Scientist: The target is a pyrroline-5-carboxylate reductase family protein from Mycobacteriales, possibly a single domain: MTRIAIIGGGKIGEALISGLLQAGHAIRDLVVAEQYQPRAEELIAEYSIRVSTIADAAEGADVIVVAVKPNDVESALTELAKVDLDGDLEQLIVS

The starting antibody Fv, numbered sequentially along each chain, is: VH: EVQLVESGGGLVQPDGSLRLSCAVSGYSISEIAQWNWIRQTPGKGLEWVASVGKKGFTNYNPSVKGRITISRDGSKNTFYLQMNSLRAEDTAVYYCAKIDFEGAPRYTDVWGQGTLVTVSS VL: DIQLTQSPSSLSASVGDRVTITCRASKSISYYNFRFLNWYQQKPGRAPKLLIYAASNLQSGVPSRFSGSGSGTDFTLTISSLQPEDFATYYCQQLLEPPYTFGQGTKVEIK

In silico complex, binder last:
């Protein structure tokens, strides 16, 4: 089972969540890092997706997708750099 | 006033099927909320069964996956629980519930009165 | 799955007593300032009634003698002065991830 961490729950992040689920990916293998509580609650209500911090989302992920706005990419990567990404990580995608 | 009313409970034979309905009034099921079925037995207590969002994405407790389907009908403002291959362990009171996560000032959690499903041996 | 363990499973108390019920999660259910925990009251023959959402927010219409606190894995429901109508069973529920599990319940009875 491929575990996918989606960093950012904005429009791009939601499109990824929706597309992965429609393609048959199991919800239990997805996690989204979203700091804005009302947005996190919308995603939970719609998709039942787990929400976490960047560090927790990245831990044990096979794929990490950075789906934040361009202005936030450096901050997101800085937080990811603090995580000990072991040999389980297969891909890091920045959109 | 938001109200949820279950119907469709009753006595059913093992391996039988039953469809529960949750009629919603005072709120559109197409608005943001999580629409849920939760069941209760003396042995297992309260157990979340399934949920559906406003766009139709569903999720299930692994304990019932493959036998139970949640669905919604926006034109009737109603959501449903289709239960197949019923077992004695499915005997419970079934509640439908609207569960909002925190959001001022419209945060509301509403439950129906429950409908009893009995699977006879 | 996230397991929720309530303590105690039952208690006997008198009207006017301060009652404290705990709920322990098998992993953290609070991230940033999100706390994914609700408390419910249930009387026999009735549906559960929401008391506290997001660990500490009092639901509209719930008396102020009810309060919730905690974060991470440890959460507490407190009834500051128990009233006759408060004899019921209390449940916690986590809302972080499915299955959205409940605690086993705490029955509060008249001493």
């Amino acid at each position: 089972m491929t575990r996918i961490a989606i960093i950012g729950g904005g429009k791009i992040g939601e499109a990824l969540i929706s597309g992965l689920l429609q393609a048959g990916h199991a919800i239990r293998d997805l996690v989204v890092a979203e700091q804005y509580q009302p947005r996190a609650e919308e995603l939970i209500a719609e998709y039942s997706i787990r929400v976490s911090t960047i560090a927790d989302a990245a831990e044990g992920a096979d794929v990490i997708v950075v789906a934040v706005k361009p202005n936030d990419v450096e901050s997101a990567l800085t937080e990811l750099a603090k995580v000990d990404l072991d040999g389980d990580l297969e891909q890091l995608i920045v959109s | 006033e938001v109200q949820l009313v279950e119907s469709g409970g009753g006595l059913v034979q093992p391996d039988g099927s039953l469809r529960l309905s949750c009629a919603v009034s005072g709120y559109s099921i197409s608005e943001i909320a999580q629409w849920n079925w939760i069941r209760q037995t003396p042995g297992k207590g309260l157990e979340w069964v399934a949920s559906v969002g406003k766009k139709g994405f569903t999720n299930y407790n692994p304990s019932v996956k493959g036998r139970i389907t949640i669905s919604r009908d926006g034109s009737k403002n109603t959501f449903y629980l289709q239960m197949n291959s019923l077992r004695a362990e499915d005997t419970a009171v079934y509640y439908c519930a609207k569960i909002d996560f925190e959001g001022a000032p419209r945060y509301t959690d509403v439950w129906g009165q429950g409908t009893l499903v009995t699977v006879s041996s | 799955d996230i397991q929720l363990t309530q303590s105690p499973s039952s208690l006997s108390a008198s009207v006017g007593d301060r009652v404290t019920i705990t709920c322990r999660a098998s992993k953290s259910i609070s991230y940033y300032n999100f706390r994914f925990l609700n408390w419910y009251q249930q009387k026999p023959g009735r549906a559960p009634k929401l008391l506290i959402y997001a660990a500490s927010n009092l639901q509209s219409g719930v008396p102020s003698r009810f309060s919730g606190s905690g974060s991470g894995t440890d959460f507490t429901l407190t009834i500051s002065s128990l009233q006759p109508e408060d004899f019921a069973t209390y449940y916690c529920q986590q809302l972080l991830e499915p299955p959205y599990t409940f605690g086993q319940g705490t029955k509060v009875e008249i001493k």

All structures here are computed rather than measured, as is every verdict on whether a mutation helps, harms or preserves binding.

The first mutant is heavy-chain Asn59Phe/light-chain Phe34Gln. Asn59 rests against target Ser48, and Phe34 against target Gln35, Tyr36, Gln37 and Ala40. Should I expect better or worse binding?

Colleague: Better; predicted binding improves, and this becomes the parent sequence. The pose shifts, with Phe59 covering target Tyr47 and Ser48 and light-chain Gln34 just grazing target Val51. Heavy-chain Gln34 now hydrogen-bonds to target Ser48 and the Ala45 backbone. The added aromatic packing may help, but the two mutations can't be judged separately.

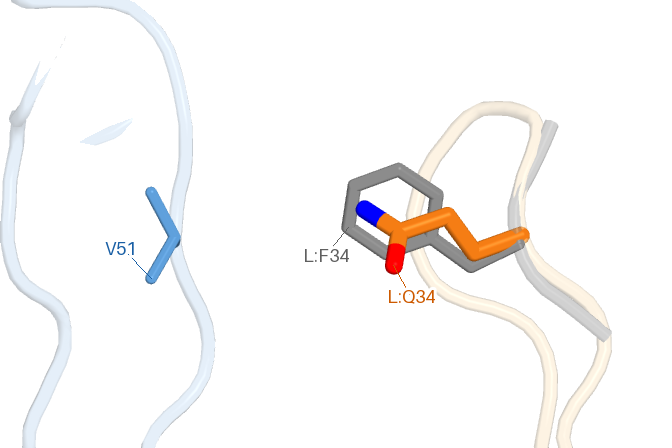
Light-chain Phe34Gln near target Val51, with the old binder laid onto the new pose, the old side chain gray, the new one orange and target residues blue. The close-ups each come from a single predicted structure, whose polar contacts are dashed; the text counts only contacts that most of the models share.

Scientist: Heavy-chain Gly53 brushes target Ala45 and Glu46, and the heavy-chain Lys54 backbone hydrogen-bonds to Glu46. Light-chain Tyr32 contacts target Asp56 and hydrogen-bonds to Glu59. Does heavy-chain Gly53Pro/Lys54Val with light-chain Tyr32Met weaken binding?

Colleague: Yes, it is predicted to bind far more weakly, and no reliable pose emerges. Proline restricts the backbone and might distort the loop that holds Glu46, though any of the three mutations could be responsible.

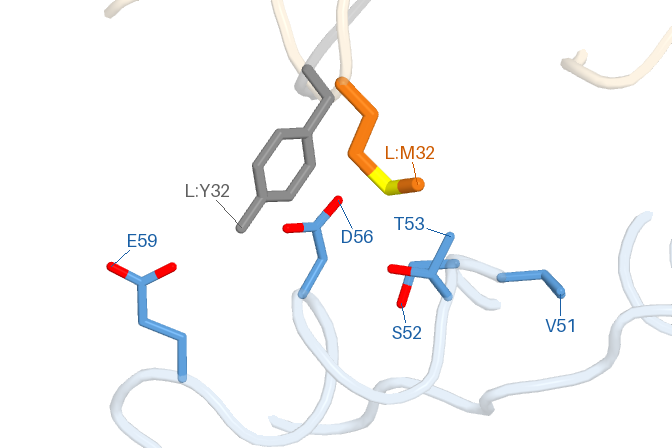
Light-chain Tyr32Met with target Val51, Ser52, Thr53, Asp56 and Glu59.

Scientist: Heavy-chain Ile32 lies against target Glu42. Does Ile32Arg undermine what the parent sequence does well?

Colleague: Yes, severely, by prediction. Arg32 keeps that contact and adds a salt bridge to target Glu41, while light-chain Tyr31 loses target Val31 and Tyr32 loses its bond to Glu59. These changes don't readily explain so large a drop. Perhaps the long side chain unsettles the overall fit.

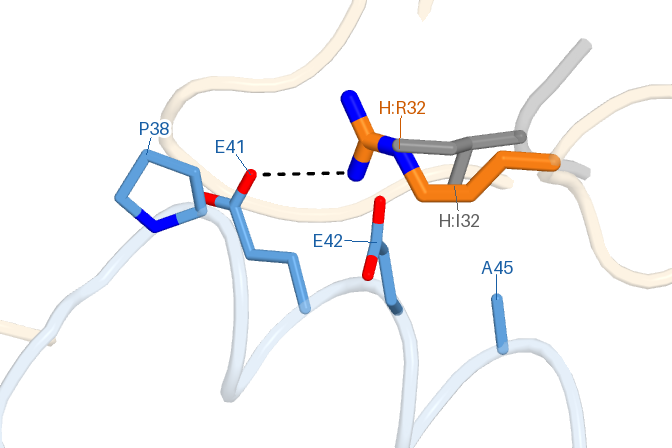
Heavy-chain Ile32Arg with target Pro38, Glu41, Glu42 and Ala45.

Scientist: I'm considering heavy-chain Phe57Gly/Phe59Tyr/Phe101Tyr/Glu102Asp. On the target, Phe57 nestles among Ser18, Leu21, Gln22, Glu46 and Tyr47, Phe59 covers Tyr47 and Ser48, Phe101 meets Ile44, and Glu102 skims Glu41. Better or worse?

Colleague: Much worse; predicted binding falls, and the complex can't be placed with confidence. Stripping the ring from heavy-chain position 57 probably leaves a broad patch uncovered, but this mutant doesn't isolate that effect.

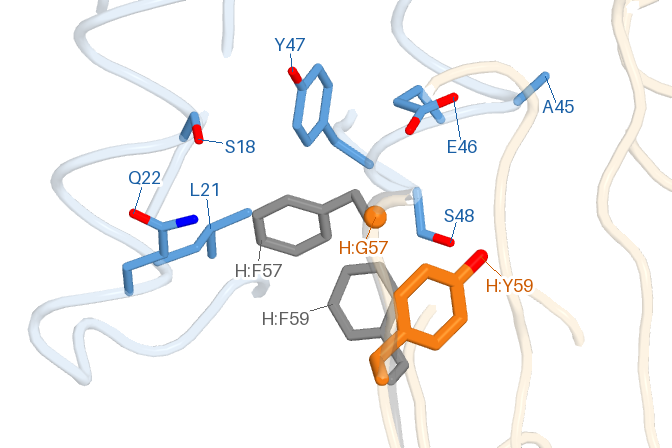
Heavy-chain Phe57Gly/Phe59Tyr, laid onto the earlier design's pose, with target Ser18, Leu21, Gln22 and Ala45 through Ser48.

Scientist: Would heavy-chain Phe101Thr alone, replacing the ring on target Ile44, make a weaker binder?

Colleague: Not weaker, just about equivalent in the prediction, so the parent sequence stays. Thr101 still touches Ile44, and the light chain picks up contacts with target Ile27 and Arg28. Apparently a small branched side chain can serve here as well as a ring.

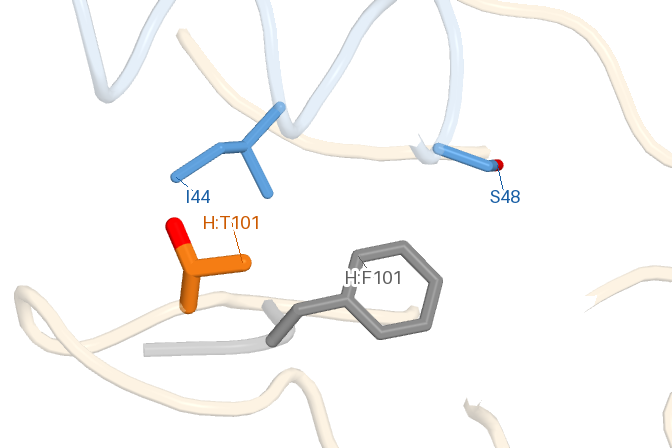
Heavy-chain Phe101Thr with target Ile44 and Ser48.

Scientist: Does light-chain Tyr32Trp undermine the parent sequence? The tyrosine sits on target Asp56 and hydrogen-bonds to Glu59.

Colleague: Yes, predicted binding drops. Trp32 lies against target Val51 and Ser52 instead, and neighboring light-chain Tyr31 loses target Val31. The larger ring may not fit where tyrosine does.

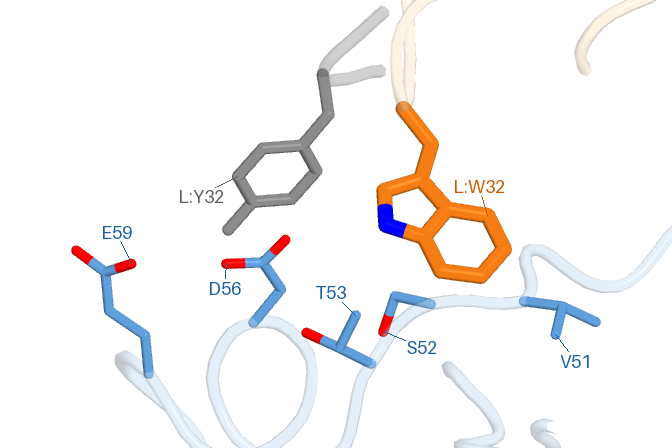
Light-chain Tyr32Trp with target Val51, Ser52, Thr53, Asp56 and Glu59.

Scientist: Is heavy-chain Phe59Lys, at the ring covering target Tyr47 and Ser48, a better or worse mutant to order?

Colleague: Far worse, as modelled. Lys59 hydrogen-bonds to Ser48 but gives up Tyr47. Heavy-chain Phe57 also loses target Gln22, and the light chain loses contacts with target Ser52 and Glu59. A flexible, charged side chain seems a poor substitute for a flat nonpolar face beside Tyr47.

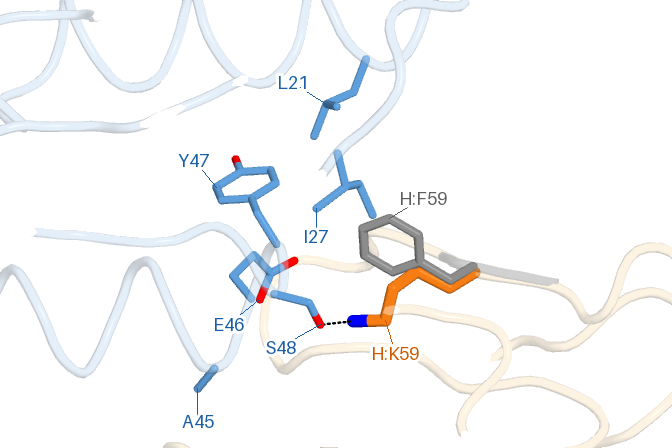
Heavy-chain Phe59Lys with target Leu21, Ile27 and Ala45 through Ser48.

Scientist: Heavy-chain Lys55 forms a salt bridge with target Glu14 and contacts Glu46, though it sits near the positive Arg39. Phe57 occupies the patch around target Leu21, and Phe101 touches Ile44. Does heavy-chain Lys55Tyr/Phe57Trp/Phe101Tyr weaken binding?

Colleague: Yes, the computed loss is large. Tyr55 keeps Glu46 but has no salt bridge, Trp57 touches the same residues as before, and Tyr101 adds target Ala45 and a hydrogen bond to Ser48. The missing charge pair or tryptophan's bulk could be the cost; neither is isolated.

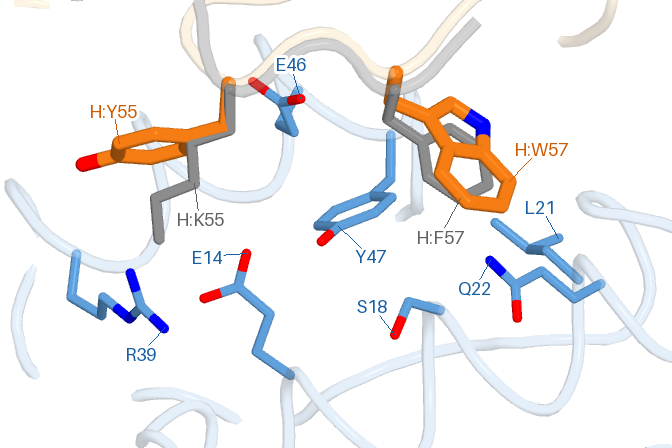
Heavy-chain Phe57Trp/Lys55Tyr with target Glu14, Ser18, Leu21, Gln22, Arg39, Glu46 and Tyr47.

Scientist: Take heavy-chain Phe57Tyr/Phe59Tyr with light-chain Tyr32Lys/Pro98Tyr. Both phenylalanines border target Tyr47, Tyr32 meets target Asp56 and Glu59, and Pro98 touches target Ser48. Does that undermine the parent sequence?

Colleague: Yes, predicted binding falls steeply, with no dependable pose to inspect. Added hydroxyls might be awkward to bury around Tyr47, and losing proline might loosen its loop, but with four mutations these are guesses.

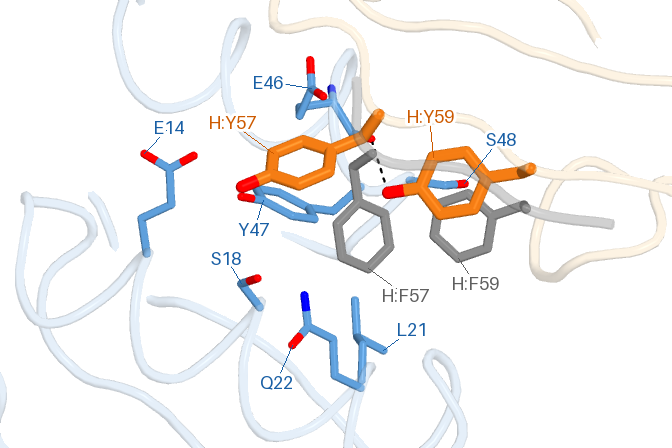
Heavy-chain Phe57Tyr/Phe59Tyr with target Glu14, Ser18, Leu21, Gln22, Glu46, Tyr47 and Ser48.

Scientist: Heavy-chain Gln34 hydrogen-bonds to target Ser48 and the Ala45 backbone. If I order Gln34Arg, is binding better or worse?

Colleague: Better by prediction, and this mutant becomes the parent sequence. Arg34 gives up Ser48 but leans on Ala45 and hydrogen-bonds to the backbones of both Ala45 and Glu46. They lie near the end of a target helix, where exposed carbonyl oxygens are natural partners for a positive hydrogen-bond donor. That probably explains the gain.

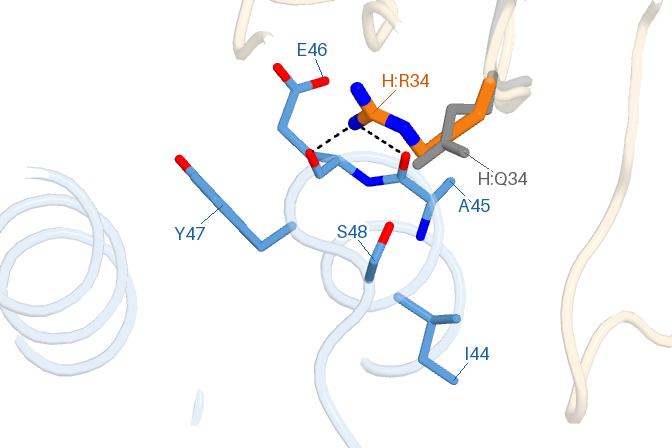
Heavy-chain Gln34Arg with target Ile44 through Ser48.

Scientist: Does heavy-chain Ile99Thr/Phe101Tyr with light-chain Leu96Tyr make a weaker binder? Ile99 has no consistent target contact, Phe101 touches target Ile44, and Leu96 lies against target Arg28 and Arg50.

Colleague: Not weaker; it is predicted to be stronger, and all three mutations carry forward. Thr99 still makes no lasting contact, Tyr101 adds target Ala45, and Tyr96 keeps both arginines, whose charged groups can interact favorably with a ring. Heavy-chain Gly103 and Arg106 gain hydrogen bonds to target Glu41 and the Ser48 backbone, respectively. No mutation earns sole credit, but Tyr101, present in earlier poor mutants, is evidently tolerable here.

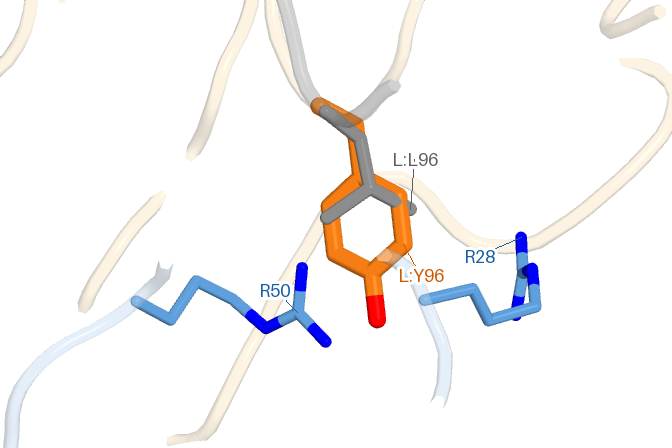
Light-chain Leu96Tyr with target Arg28 and Arg50.

Scientist: Now consider heavy-chain Tyr101Val/Ala104Asn with light-chain Tyr96Phe/Tyr100Leu. Tyr101 covers target Ile44 and Ala45, Ala104 has no regular partner, Tyr96 meets the two target arginines, and Tyr100 hydrogen-bonds to target Ser48. Does this undermine the parent sequence?

Colleague: No, it builds on it in the prediction and becomes the new parent sequence. Val101 touches target Glu41 as well as Ile44 and Ala45, while Asn104 contacts Ile44 and hydrogen-bonds to target Gln37. Phe96 retains both arginines, and Leu100 loses steady contact. A closer fit along the target helix may outweigh the lost Ser48 bond, though the mutations act together.

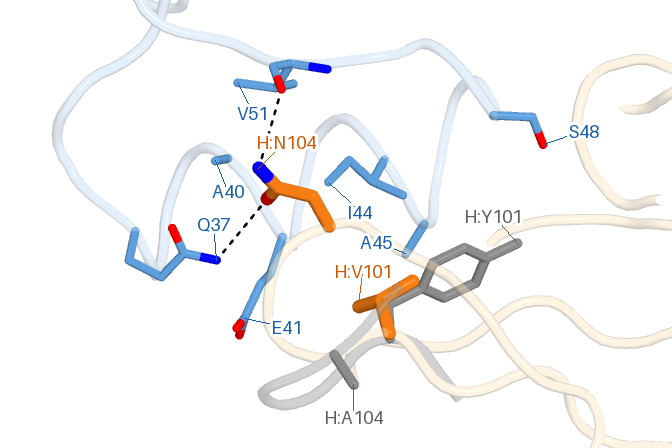
Heavy-chain Tyr101Val/Ala104Asn with target Gln37, Ala40, Glu41, Ile44, Ala45, Ser48 and Val51.

Scientist: Heavy-chain Lys55 pairs with target Glu14, and Phe57 spans the Leu21 patch. Light-chain Tyr31 touches target Val31 and Arg50 and hydrogen-bonds to the Asp56 backbone. Is heavy-chain Lys55Glu/Phe57Tyr with light-chain Tyr31Leu better or worse?

Colleague: Worse; expected binding drops, so it is set aside. Glu55 loses the salt bridge, Tyr57 loses target Ser18 and Gln22, and Leu31 keeps only Arg50. A negative charge near target Glu14 and Glu46 is plausibly unfavorable, but all three positions shed contacts.

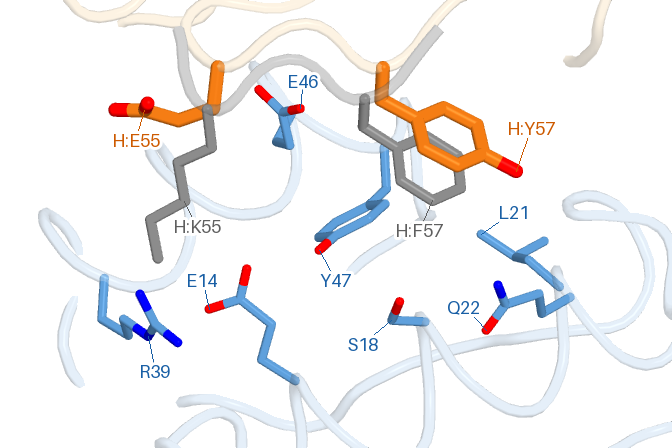
Heavy-chain Phe57Tyr/Lys55Glu with target Glu14, Ser18, Leu21, Gln22, Arg39, Glu46 and Tyr47.

Scientist: Light-chain Tyr32 still rests on target Asp56 and hydrogen-bonds to Glu59. Would Tyr32Leu weaken binding?

Colleague: No, the predicted binding is about equal, and the parent sequence stands. Leu32 keeps Asp56 without the Glu59 bond, while light-chain Tyr31 and Phe96 gain hydrogen bonds to target Ser52 and Arg50, respectively. The Glu59 bond looks dispensable, suggesting that tryptophan's trouble is shape or size.

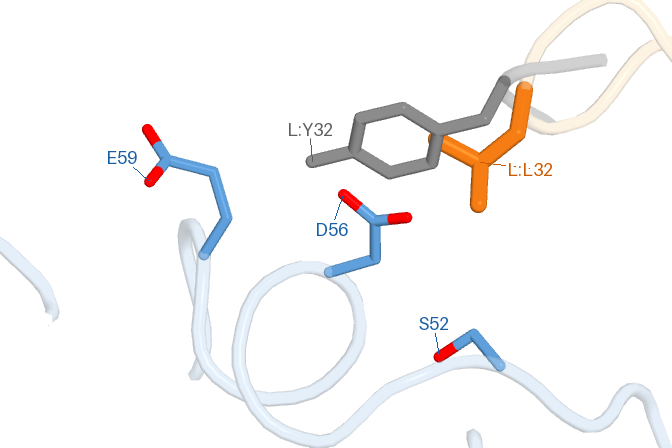
Light-chain Tyr32Leu with target Ser52, Asp56 and Glu59.

Scientist: Does heavy-chain Ile32Thr, where isoleucine meets target Glu42, undermine the parent sequence?

Colleague: No, it keeps pace in the prediction, without replacing it. Thr32 touches both target Glu41 and Glu42. Threonine is compact and branched like isoleucine, which may be why it fits where arginine fares poorly.

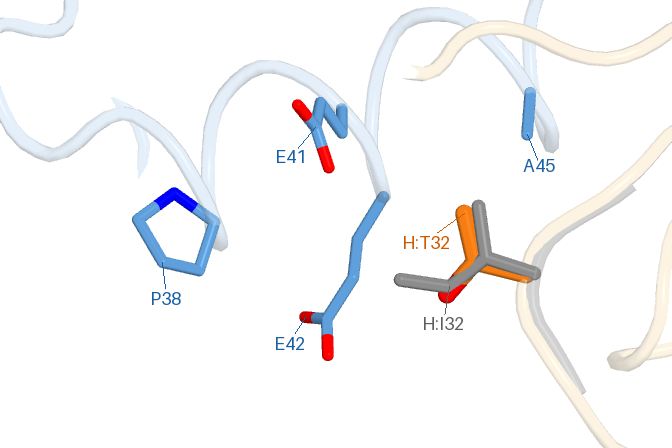
Heavy-chain Ile32Thr with target Pro38, Glu41, Glu42 and Ala45.

Scientist: Which design is best overall?

Colleague: The one carrying heavy-chain Gln34Arg/Asn59Phe/Ile99Thr/Phe101Val/Ala104Asn and light-chain Phe34Gln/Leu96Phe/Tyr100Leu. It is predicted to bind far better than the starting antibody, with a confidently modelled interface.

Its sequence is: VH: EVQLVESGGGLVQPDGSLRLSCAVSGYSISEIARWNWIRQTPGKGLEWVASVGKKGFTFYNPSVKGRITISRDGSKNTFYLQMNSLRAEDTAVYYCAKTDVEGNPRYTDVWGQGTLVTVSS VL: DIQLTQSPSSLSASVGDRVTITCRASKSISYYNQRFLNWYQQKPGRAPKLLIYAASNLQSGVPSRFSGSGSGTDFTLTISSLQPEDFATYYCQQLFEPPLTFGQGTKVEIK

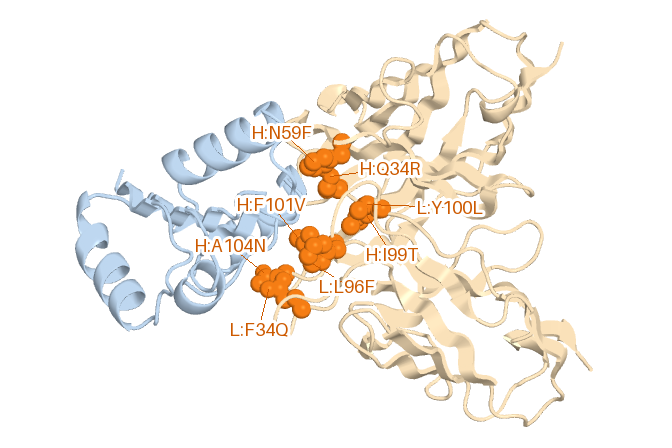
The whole final complex, with the target pale blue, the binder pale orange and side chains that differ from the start as orange spheres.

Scientist: So what does this target want from a binder?

Colleague: The predictions favor a close fit around target Glu41 through Ser48. On the heavy chain, that means arginine at 34 to bond with the backbone at the helix end, and phenylalanines at 57 and 59 to cover the surface around target Leu21 and Tyr47. Heavy-chain Lys55 pairs with target Glu14, Asn104 bonds to target Gln37, and Arg106 bonds to the target backbone at Ser48 and Ile49. Heavy-chain position 101 touches target Ile44 and accepts either a ring or a small branched side chain.

On the light chain, the favored design sets a ring at 96 against target Arg28 and Arg50, pairs Glu97 with Arg28, and places Tyr31 on target Val31 and Arg50. Tyrosine or leucine suits light-chain position 32, and isoleucine or threonine suits heavy-chain position 32.

The predictions argue against arginine at heavy-chain 32, lysine at heavy-chain 59 and tryptophan at light-chain 32. Every mutant replacing heavy-chain Lys55 or Phe57 also fares worse, though always alongside other mutations. A new salt bridge or hydrogen bond is no guarantee of predicted improvement when packing elsewhere is lost.